# Reading a minibinder's interface with a DUF6894 protein

The starting design is a 92-residue minibinder that lays two helices against its target, a DUF6894 domain-containing protein from Lichenibacterium.

Target sequence: MPRYFFHRTDGDFDPDREGTELPNLNAARLEAIRYAAETVKDSPDQIWSSTPFRIEVSDDTGMLLSTVIILEIEAPAARGLRGSQVPDFAGR

Starting binder: SFDGLSPEDKAKAIILKLKIEFQQNVINKLLAVYQSDEASLIKVINSKDGKSKETKEANKQHYRDLMALATRLMIKAAIKKVANEIEYAKVM

Co-folded model of the target and the binder:
Amino acid sequence: MPRYFFHRTDGDFDPDREGTELPNLNAARLEAIRYAAETVKDSPDQIWSSTPFRIEVSDDTGMLLSTVIILEIEAPAARGLRGSQVPDFAGR
Amino acid sequence: SFDGLSPEDKAKAIILKLKIEFQQNVINKLLAVYQSDEASLIKVINSKDGKSKETKEANKQHYRDLMALATRLMIKAAIKKVANEIEYAKVM
Repeated sequence: MPRYFFHRTDGDFDPDREGTELPNLNAARLEAIRYAAETVKDSPDQIWSSTPFRIEVSDDTGMLLSTVIILEIEAPAARGLRGSQVPDFAGR
Repeated sequence: SFDGLSPEDKAKAIILKLKIEFQQNVINKLLAVYQSDEASLIKVINSKDGKSKETKEANKQHYRDLMALATRLMIKAAIKKVANEIEYAKVM
């Protein structure tokens, strides 16, 4: 089975030097998604960093095959609620 | 200021303002993705890590494709933002 490598970026670069044998690329793409979900589950606030969270999949030649990115986008209505501030809509 | 607007027009203006700001938040997040891809592209260009010419060229193209995707998504968000700004100006 081919060996795939799952590199993580979350402010720092964390290369996968061991790799995982999987049957094909689609299996590696699914594993990258699972790895991203588990990593973010453990420290979800990391997606708020200035560097986007990503998992990069490569083969044993270092060729990049897939990238998973996780973005969270705040709705503007919620911004006033973070600090107990509500946008003023009164009489306007 | 919403002064002089009917309650119906005030509600419409508030919704449009939230839609405009949401698209700006999408653009800002995609710009961060673009900048991260650009930094990664520069690292591949300057790399002396022993990867083959074919792998290096493929990896540069992967990051260029990710930058192109971020650009297309930013353009889509910008079009939506401008459409809402036009509607907002009509209400005000």

The binder's first helix runs from target Pro76 and Arg79, along the Leu71–Ala75 loop, to Pro52 and Arg54. Its second helix covers the target's Gly62–Leu64 loop and the strand residues Glu56 and Thr67. All structures and binding changes here are predictions, not measurements.

Each candidate is made from and compared with the template, meaning the best design so far. Substitutions are always in the binder.

## The first helix and the surface around target Pro76

Is p.Phe2Trp/p.Lys17Ala/p.Asn25Arg worth synthesizing for tighter binding? Likely yes: it is predicted to bind better, and it becomes the template. Binder Asn25 hydrogen-bonds to the backbone of target Glu74. Arg25 keeps that bond and adds a salt bridge to Glu74, a bond to the Ala75 backbone and contact with Pro76, despite approaching the target's positive Arg79. Binder positions 2 and 17 have no steady contact before or after, so the arginine is the plausible cause, though it is not tested alone.

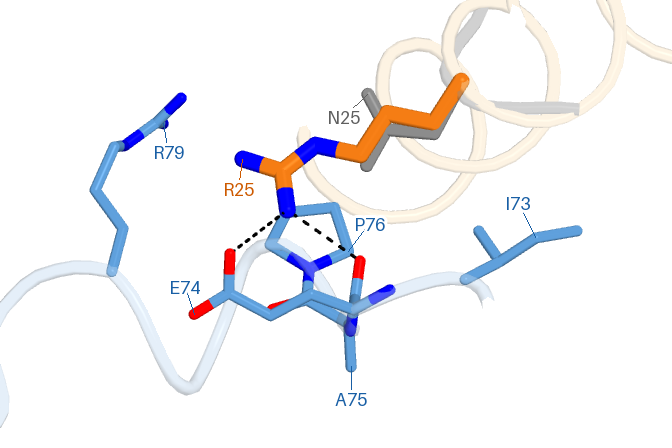
p.Asn25Arg beside target Glu74, Ala75, Pro76 and Arg79, with the old side chain gray, the new one orange and target residues blue. The close-ups each come from a single predicted structure, whose polar contacts are dashed; a bond that most other predictions lack is treated as absent in the text.

Is p.Leu18Val/p.Glu21Met/p.Ala58Trp a gain, a loss or neutral for binding? A large predicted loss, so the template stays. Binder Met21 cannot form the salt bridge that Glu21 makes with target Arg79, and the shorter Val18 trades target Ala77 for Ala78. Binder Trp58 adds a hydrogen bond to the target's Leu64 backbone, but the whole pose shifts, making the blame hard to divide.

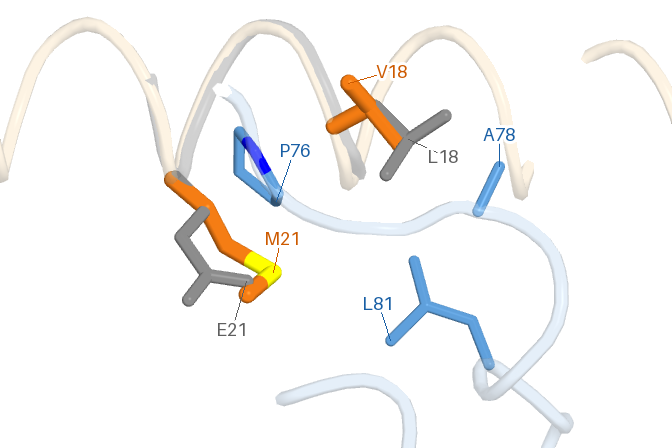
p.Glu21Met and p.Leu18Val near target Pro76, Ala78 and Leu81, with the old binder laid onto the new pose.

Does p.Phe22Tyr/p.Ala32Glu/p.Ala58Glu weaken the interaction? Yes, severely, in the prediction. The candidate has no reliable placement, so its contacts cannot be read. In the template, Phe22, Ala32 and Ala58 lie by target Ile73, Pro52 and Met63, respectively. A hydroxyl and two negative charges may be poor company for those nonpolar side chains.

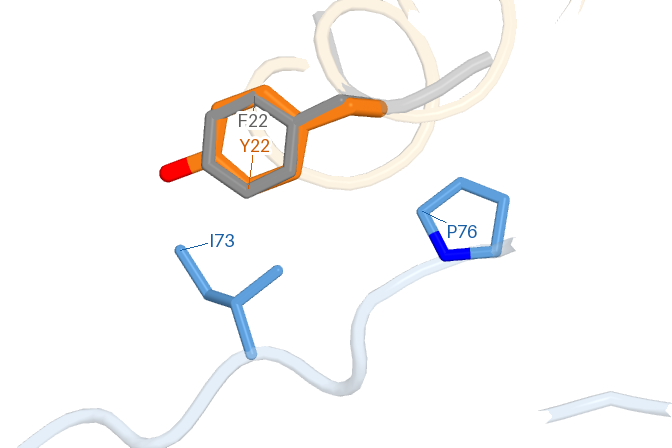
p.Phe22Tyr near target Ile73 and Pro76, with the candidate laid onto the earlier design's pose.

What affinity change is expected for p.Arg25Asp/p.Ser36Tyr? A large decrease, and the complex cannot be modelled with confidence. Binder Asp25 would offer target Glu74 a like charge in place of a salt bridge. Binder Tyr36 would put a bulky ring where a small serine fits against target Pro52 and Arg54. Either could be responsible.

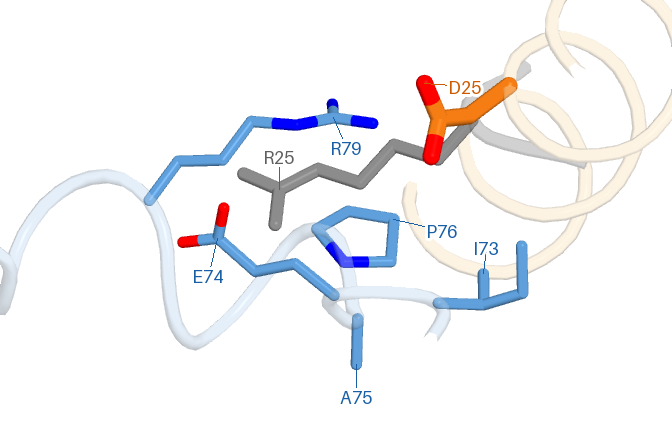
p.Arg25Asp with target Ile73 through Pro76 and Arg79.

## Both helices and the target's strands

How would p.Leu18Glu/p.Lys51Arg/p.Leu66Met change the interaction? It is predicted to weaken it. Binder Glu18 loses leucine's contact with target Pro76, Arg51 only grazes the target Gly62 that lysine rests against, and Met66 still meets target Thr67. The binder also gives up Arg25's salt bridge and Lys29's hydrogen bond to the target's Glu72 backbone, which suggests a looser first helix.

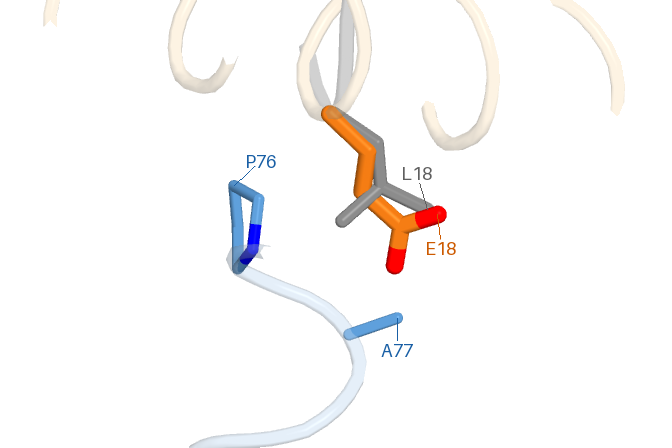
p.Leu18Glu beside target Pro76 and Ala77.

Is it true that p.Tyr63Asn and the template bind about equally? No, the candidate is predicted to bind far worse, with no dependable pose. Binder Tyr63 lies against target Leu64 and Glu56 and hydrogen-bonds to the latter. Asparagine can form hydrogen bonds too, but it probably lacks both the reach and the ring's broad surface. This time a single substitution accounts for the loss.

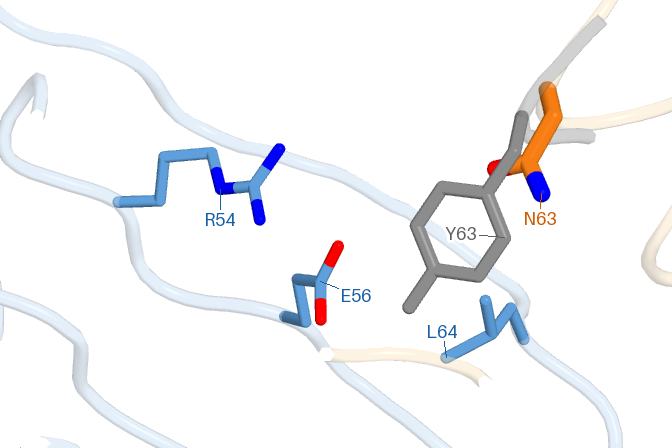
p.Tyr63Asn among target Arg54, Glu56 and Leu64.

Would p.Asp37Ile be worth making if tighter binding is the goal? Probably, since predicted binding improves, and the substitution joins the template. Binder Asp37 forms a salt bridge with target Arg54. Ile37 instead rests against that arginine, while binder Ser40 picks up a hydrogen bond to it. An exposed salt bridge often gains little over contact with water, so covering the arginine while a neighbour supplies a polar partner may be the better bargain.

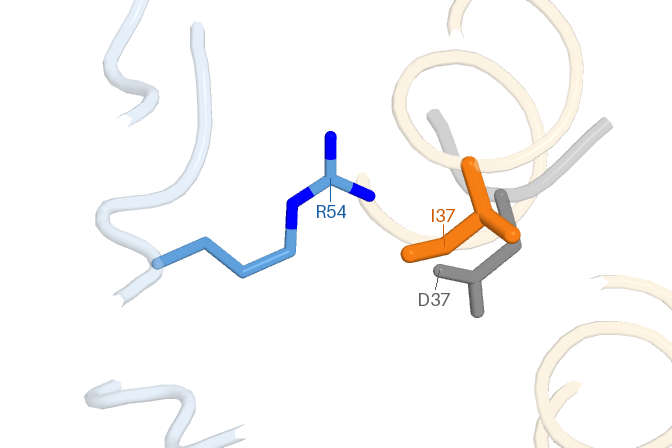
p.Asp37Ile beside target Arg54.

## Along the target's loops and Arg54

Does p.Leu18Arg/p.Val33Gly count as a gain, a loss or neutral? A heavy loss in computed binding. Binder Val33 nestles among target Pro52, Ile69 and Leu71, a hydrophobic patch that glycine cannot fill. Glycine also tends to destabilize helices. Meanwhile, binder Arg18 only brushes target Pro76 and Ala77, where leucine sits snugly, so both substitutions may contribute.

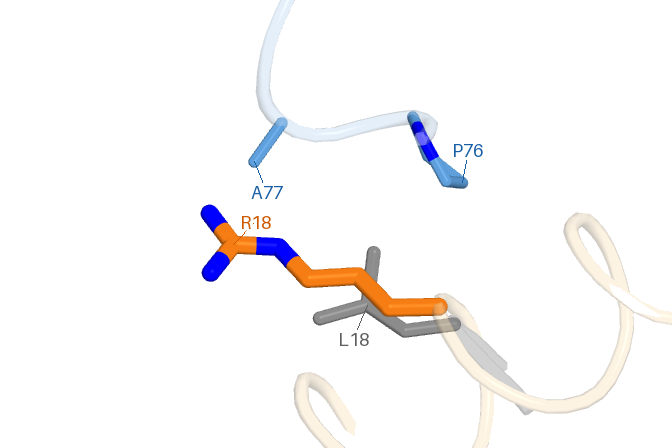
p.Leu18Arg next to target Pro76 and Ala77.

Is the interaction weakened by p.Arg25Lys/p.Asn59Leu? Yes, it is predicted to be much weaker, and no trustworthy pose emerges. Lysine keeps the charge at binder position 25 but has fewer ways to hydrogen-bond than arginine. Leucine's side chain cannot replace the bonds from binder Asn59 to the backbone of target Gly62 and Leu64. The two effects cannot be separated here.

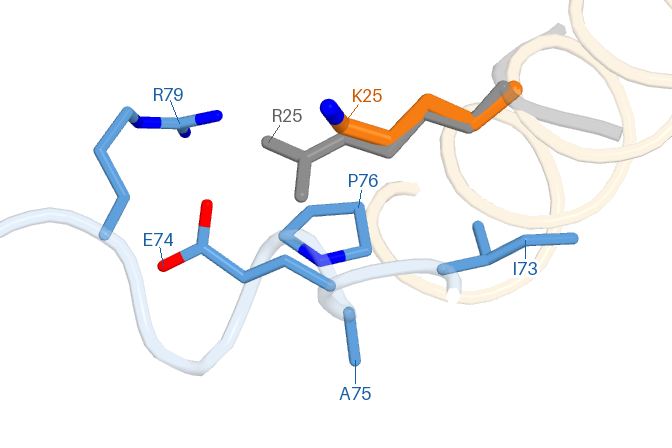
p.Arg25Lys with target Ile73 through Pro76 and Arg79.

What should happen to affinity with p.Ile37Tyr? A large decrease is expected. Binder Tyr37 still lies against target Arg54, and although binder Ala32 loses target Pro52, other contacts appear. The contacts do not explain so large a drop. One possibility is that the site suits a compact branched side chain better than a long aromatic one.

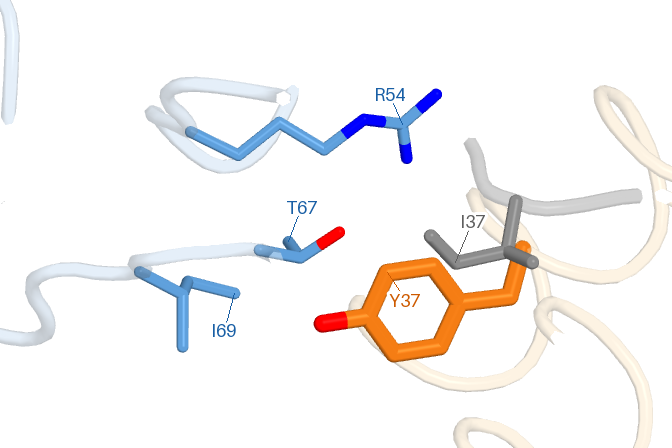
p.Ile37Tyr near target Arg54, Thr67 and Ile69.

How would p.Glu21Trp affect the hold on the target? It would weaken it greatly, according to the prediction. Binder Trp21 touches target Ala75, Pro76 and Arg79 but forfeits glutamate's salt bridge to Arg79. The pose moves, and binder Arg25 loses its bond to the target's Glu74 backbone. As with the earlier methionine, added nonpolar surface seems a poor substitute for the charge pair.

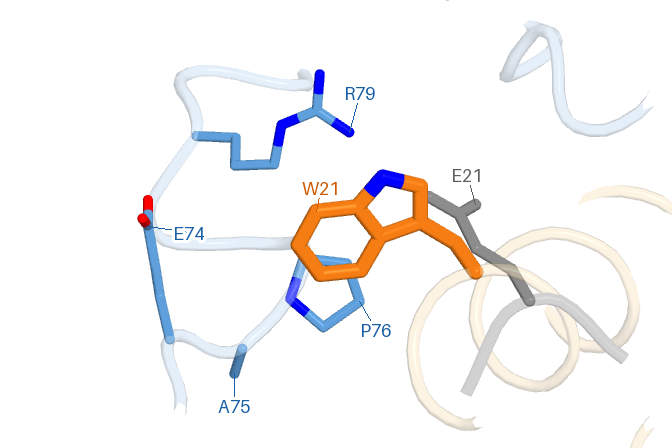
p.Glu21Trp beside target Glu74, Ala75, Pro76 and Arg79.

Does p.Ile37Val/p.Ser40Leu/p.Thr55Ile bind about as well as the template? No, its modelled binding is far worse. Binder Val37 no longer holds steady contact with target Arg54, and Leu40 touches that arginine without serine's hydrogen bond. Binder Ile55 keeps target Met63 but exchanges Gly62 for Thr61. Undoing the arrangement around Arg54 is a reasonable, though unproven, explanation.

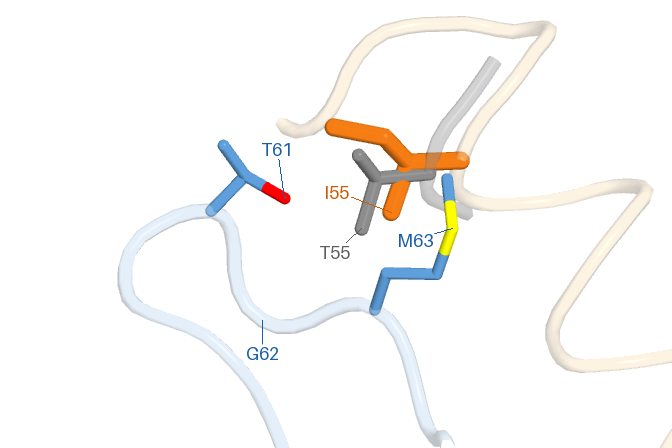
p.Thr55Ile by target Thr61, Gly62 and Met63.

Is p.Arg25Glu/p.Lys29Ile/p.Ser40Asp worth synthesizing to raise affinity? No, it is predicted to bind far worse. Binder Glu25 loses arginine's salt bridge and backbone bond to target Glu74, while Ile29 touches target Leu71 and Ile73 but drops lysine's bond to the Glu72 backbone. Binder Asp40 gains a salt bridge to target Arg54, yet sits near the negative Glu56. The pose shifts, perhaps because the polar links to the loop are gone.

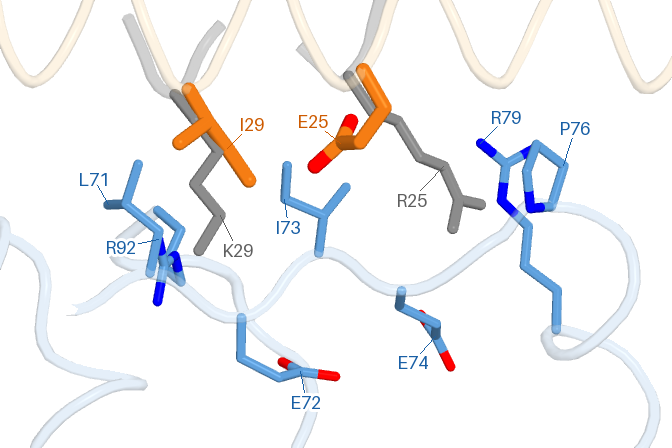
p.Arg25Glu and p.Lys29Ile along target Leu71 through Glu74, with Pro76 and Arg79.

Would you call p.Leu18Gln/p.Ser36Thr/p.Ala58Arg a gain, a loss or neutral? The prediction is a loss. Binder Gln18 keeps target Pro76 but loses Ala77, Thr36 adds a hydrogen bond to target Arg54, and Arg58 stays against target Met63. Every replacement of binder Leu18 so far accompanies a loss, which suggests that leucine suits this nonpolar spot, although it is never changed alone.

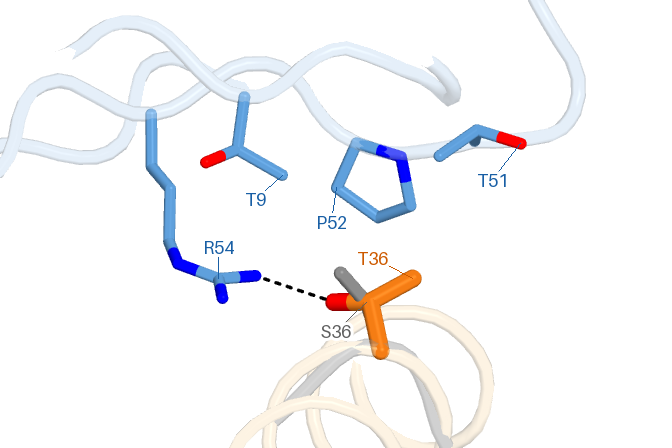
p.Ser36Thr among target Thr9, Thr51, Pro52 and Arg54.

## The second helix and its neighbour

Does p.Leu66His loosen the interaction? Yes, predicted binding is weaker. Both side chains at binder position 66 meet target Thr67, and nothing is lost elsewhere, so the contacts offer no clear reason. Histidine is more polar and may cost more to remove from water.

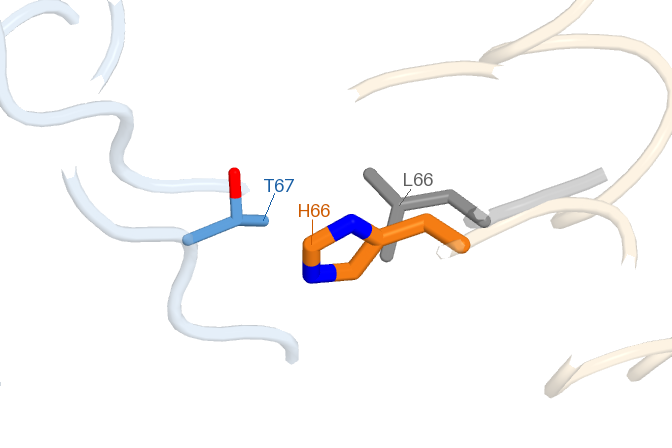
p.Leu66His beside target Thr67.

Which way is affinity expected to move with p.Lys51Arg/p.Thr55Glu/p.Tyr63Trp? Sharply down. Binder Arg51 and Glu55 only skim the target loop, where their predecessors rest on Gly62 and, for threonine, Met63. Binder Trp63 retains the hydrogen bond to target Glu56 and contact with Leu64, but no longer lies closely against Glu56. Binder Lys29 also loses its backbone bond, so the damage may be spread out.

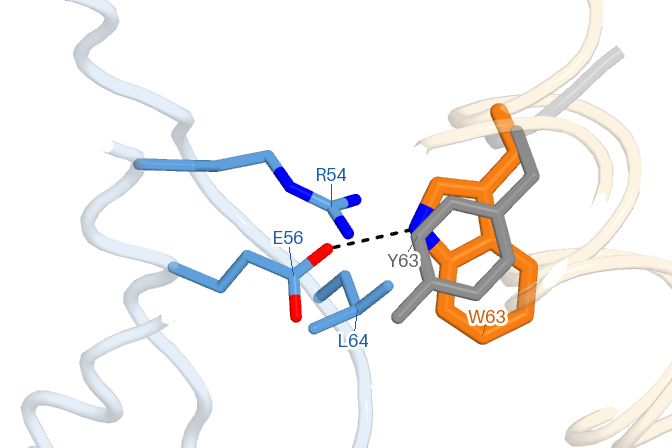
p.Tyr63Trp among target Arg54, Glu56 and Leu64.

What would p.Phe22Tyr/p.Ala32Pro do to the interaction? It is predicted to weaken it greatly. Binder Tyr22 keeps target Pro76 but trades Ile73 for Ala75. Binder Pro32 still touches target Pro52, yet proline lacks the backbone hydrogen a helix needs and may kink it. Both candidates carrying Tyr22 fare badly, but both also alter binder Ala32.

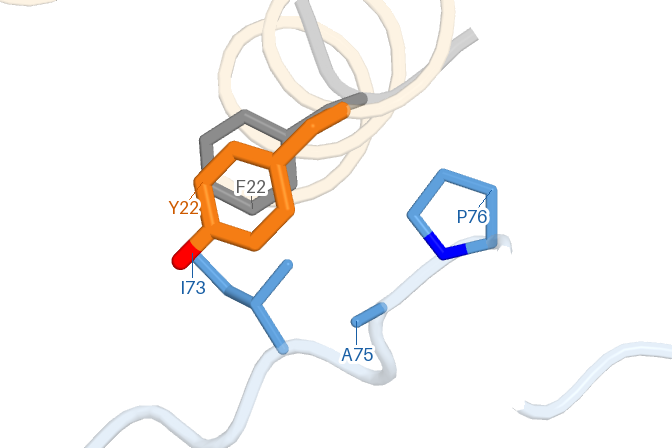
p.Phe22Tyr near target Ile73, Ala75 and Pro76.

Is it true that p.Lys51Pro/p.Asn84Leu roughly matches the template in binding? No, it is predicted to bind better, and both substitutions are kept. The contacts do not explain why. Binder Pro51 gives up target Gly62 and merely brushes Thr61, position 84 has no steady contact either way, and binder Thr55 and Ala58 each lose some contact with the loop. Proline might stiffen the binder's own loop, or leucine might stabilize its second helix.

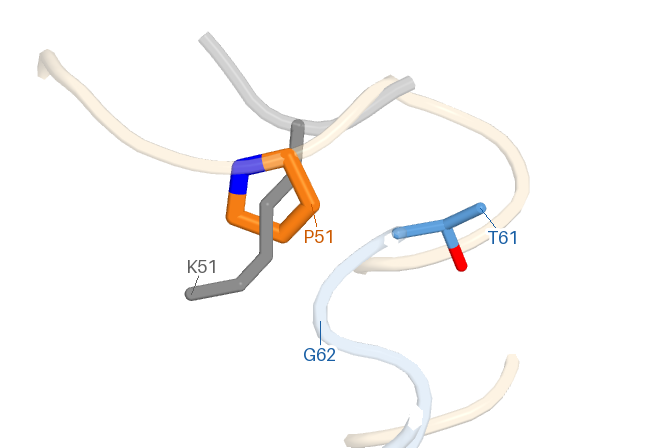
p.Lys51Pro by target Thr61 and Gly62.

## The whole interface

The best design carries p.Phe2Trp/p.Lys17Ala/p.Asn25Arg/p.Asp37Ile/p.Lys51Pro/p.Asn84Leu. It is predicted to bind far better than the starting design, with a confidently modelled interface.

Final binder: SWDGLSPEDKAKAIILALKIEFQQRVINKLLAVYQSIEASLIKVINSKDGPSKETKEANKQHYRDLMALATRLMIKAAIKKVALEIEYAKVM

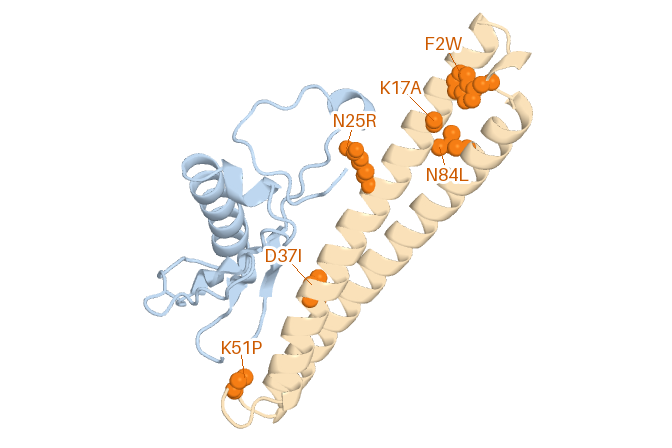
The whole final complex, with the target pale blue, the binder pale orange and side chains that differ from the start as orange spheres.

Along the first helix, the predictions favor a mix of nonpolar contact and well-placed charges. Binder Leu18 and Phe22 cover the area around target Pro76, while Ala32 and Val33 fit by target Pro52. Binder Glu21 pairs with target Arg79, Arg25 pairs with target Glu74, and Lys29 reaches the target's Glu72 backbone. Target Arg54 appears best served by isoleucine at binder position 37, with serines nearby for hydrogen bonds.

On the second helix, they favor binder Tyr63 against target Glu56 and Leu64, a nonpolar Leu66 by target Thr67, and a polar Asn59 to bond with the target loop's backbone. The evidence is firmest at binder positions 21, 37, 63 and 66, each of which is changed alone.

The predictions argue against removing the acid at binder position 21, shrinking Tyr63, or placing tyrosine at 37 or histidine at 66. More tentatively, they disfavor an acid at 25, polar residues at 18, and helix breakers at 32 or 33.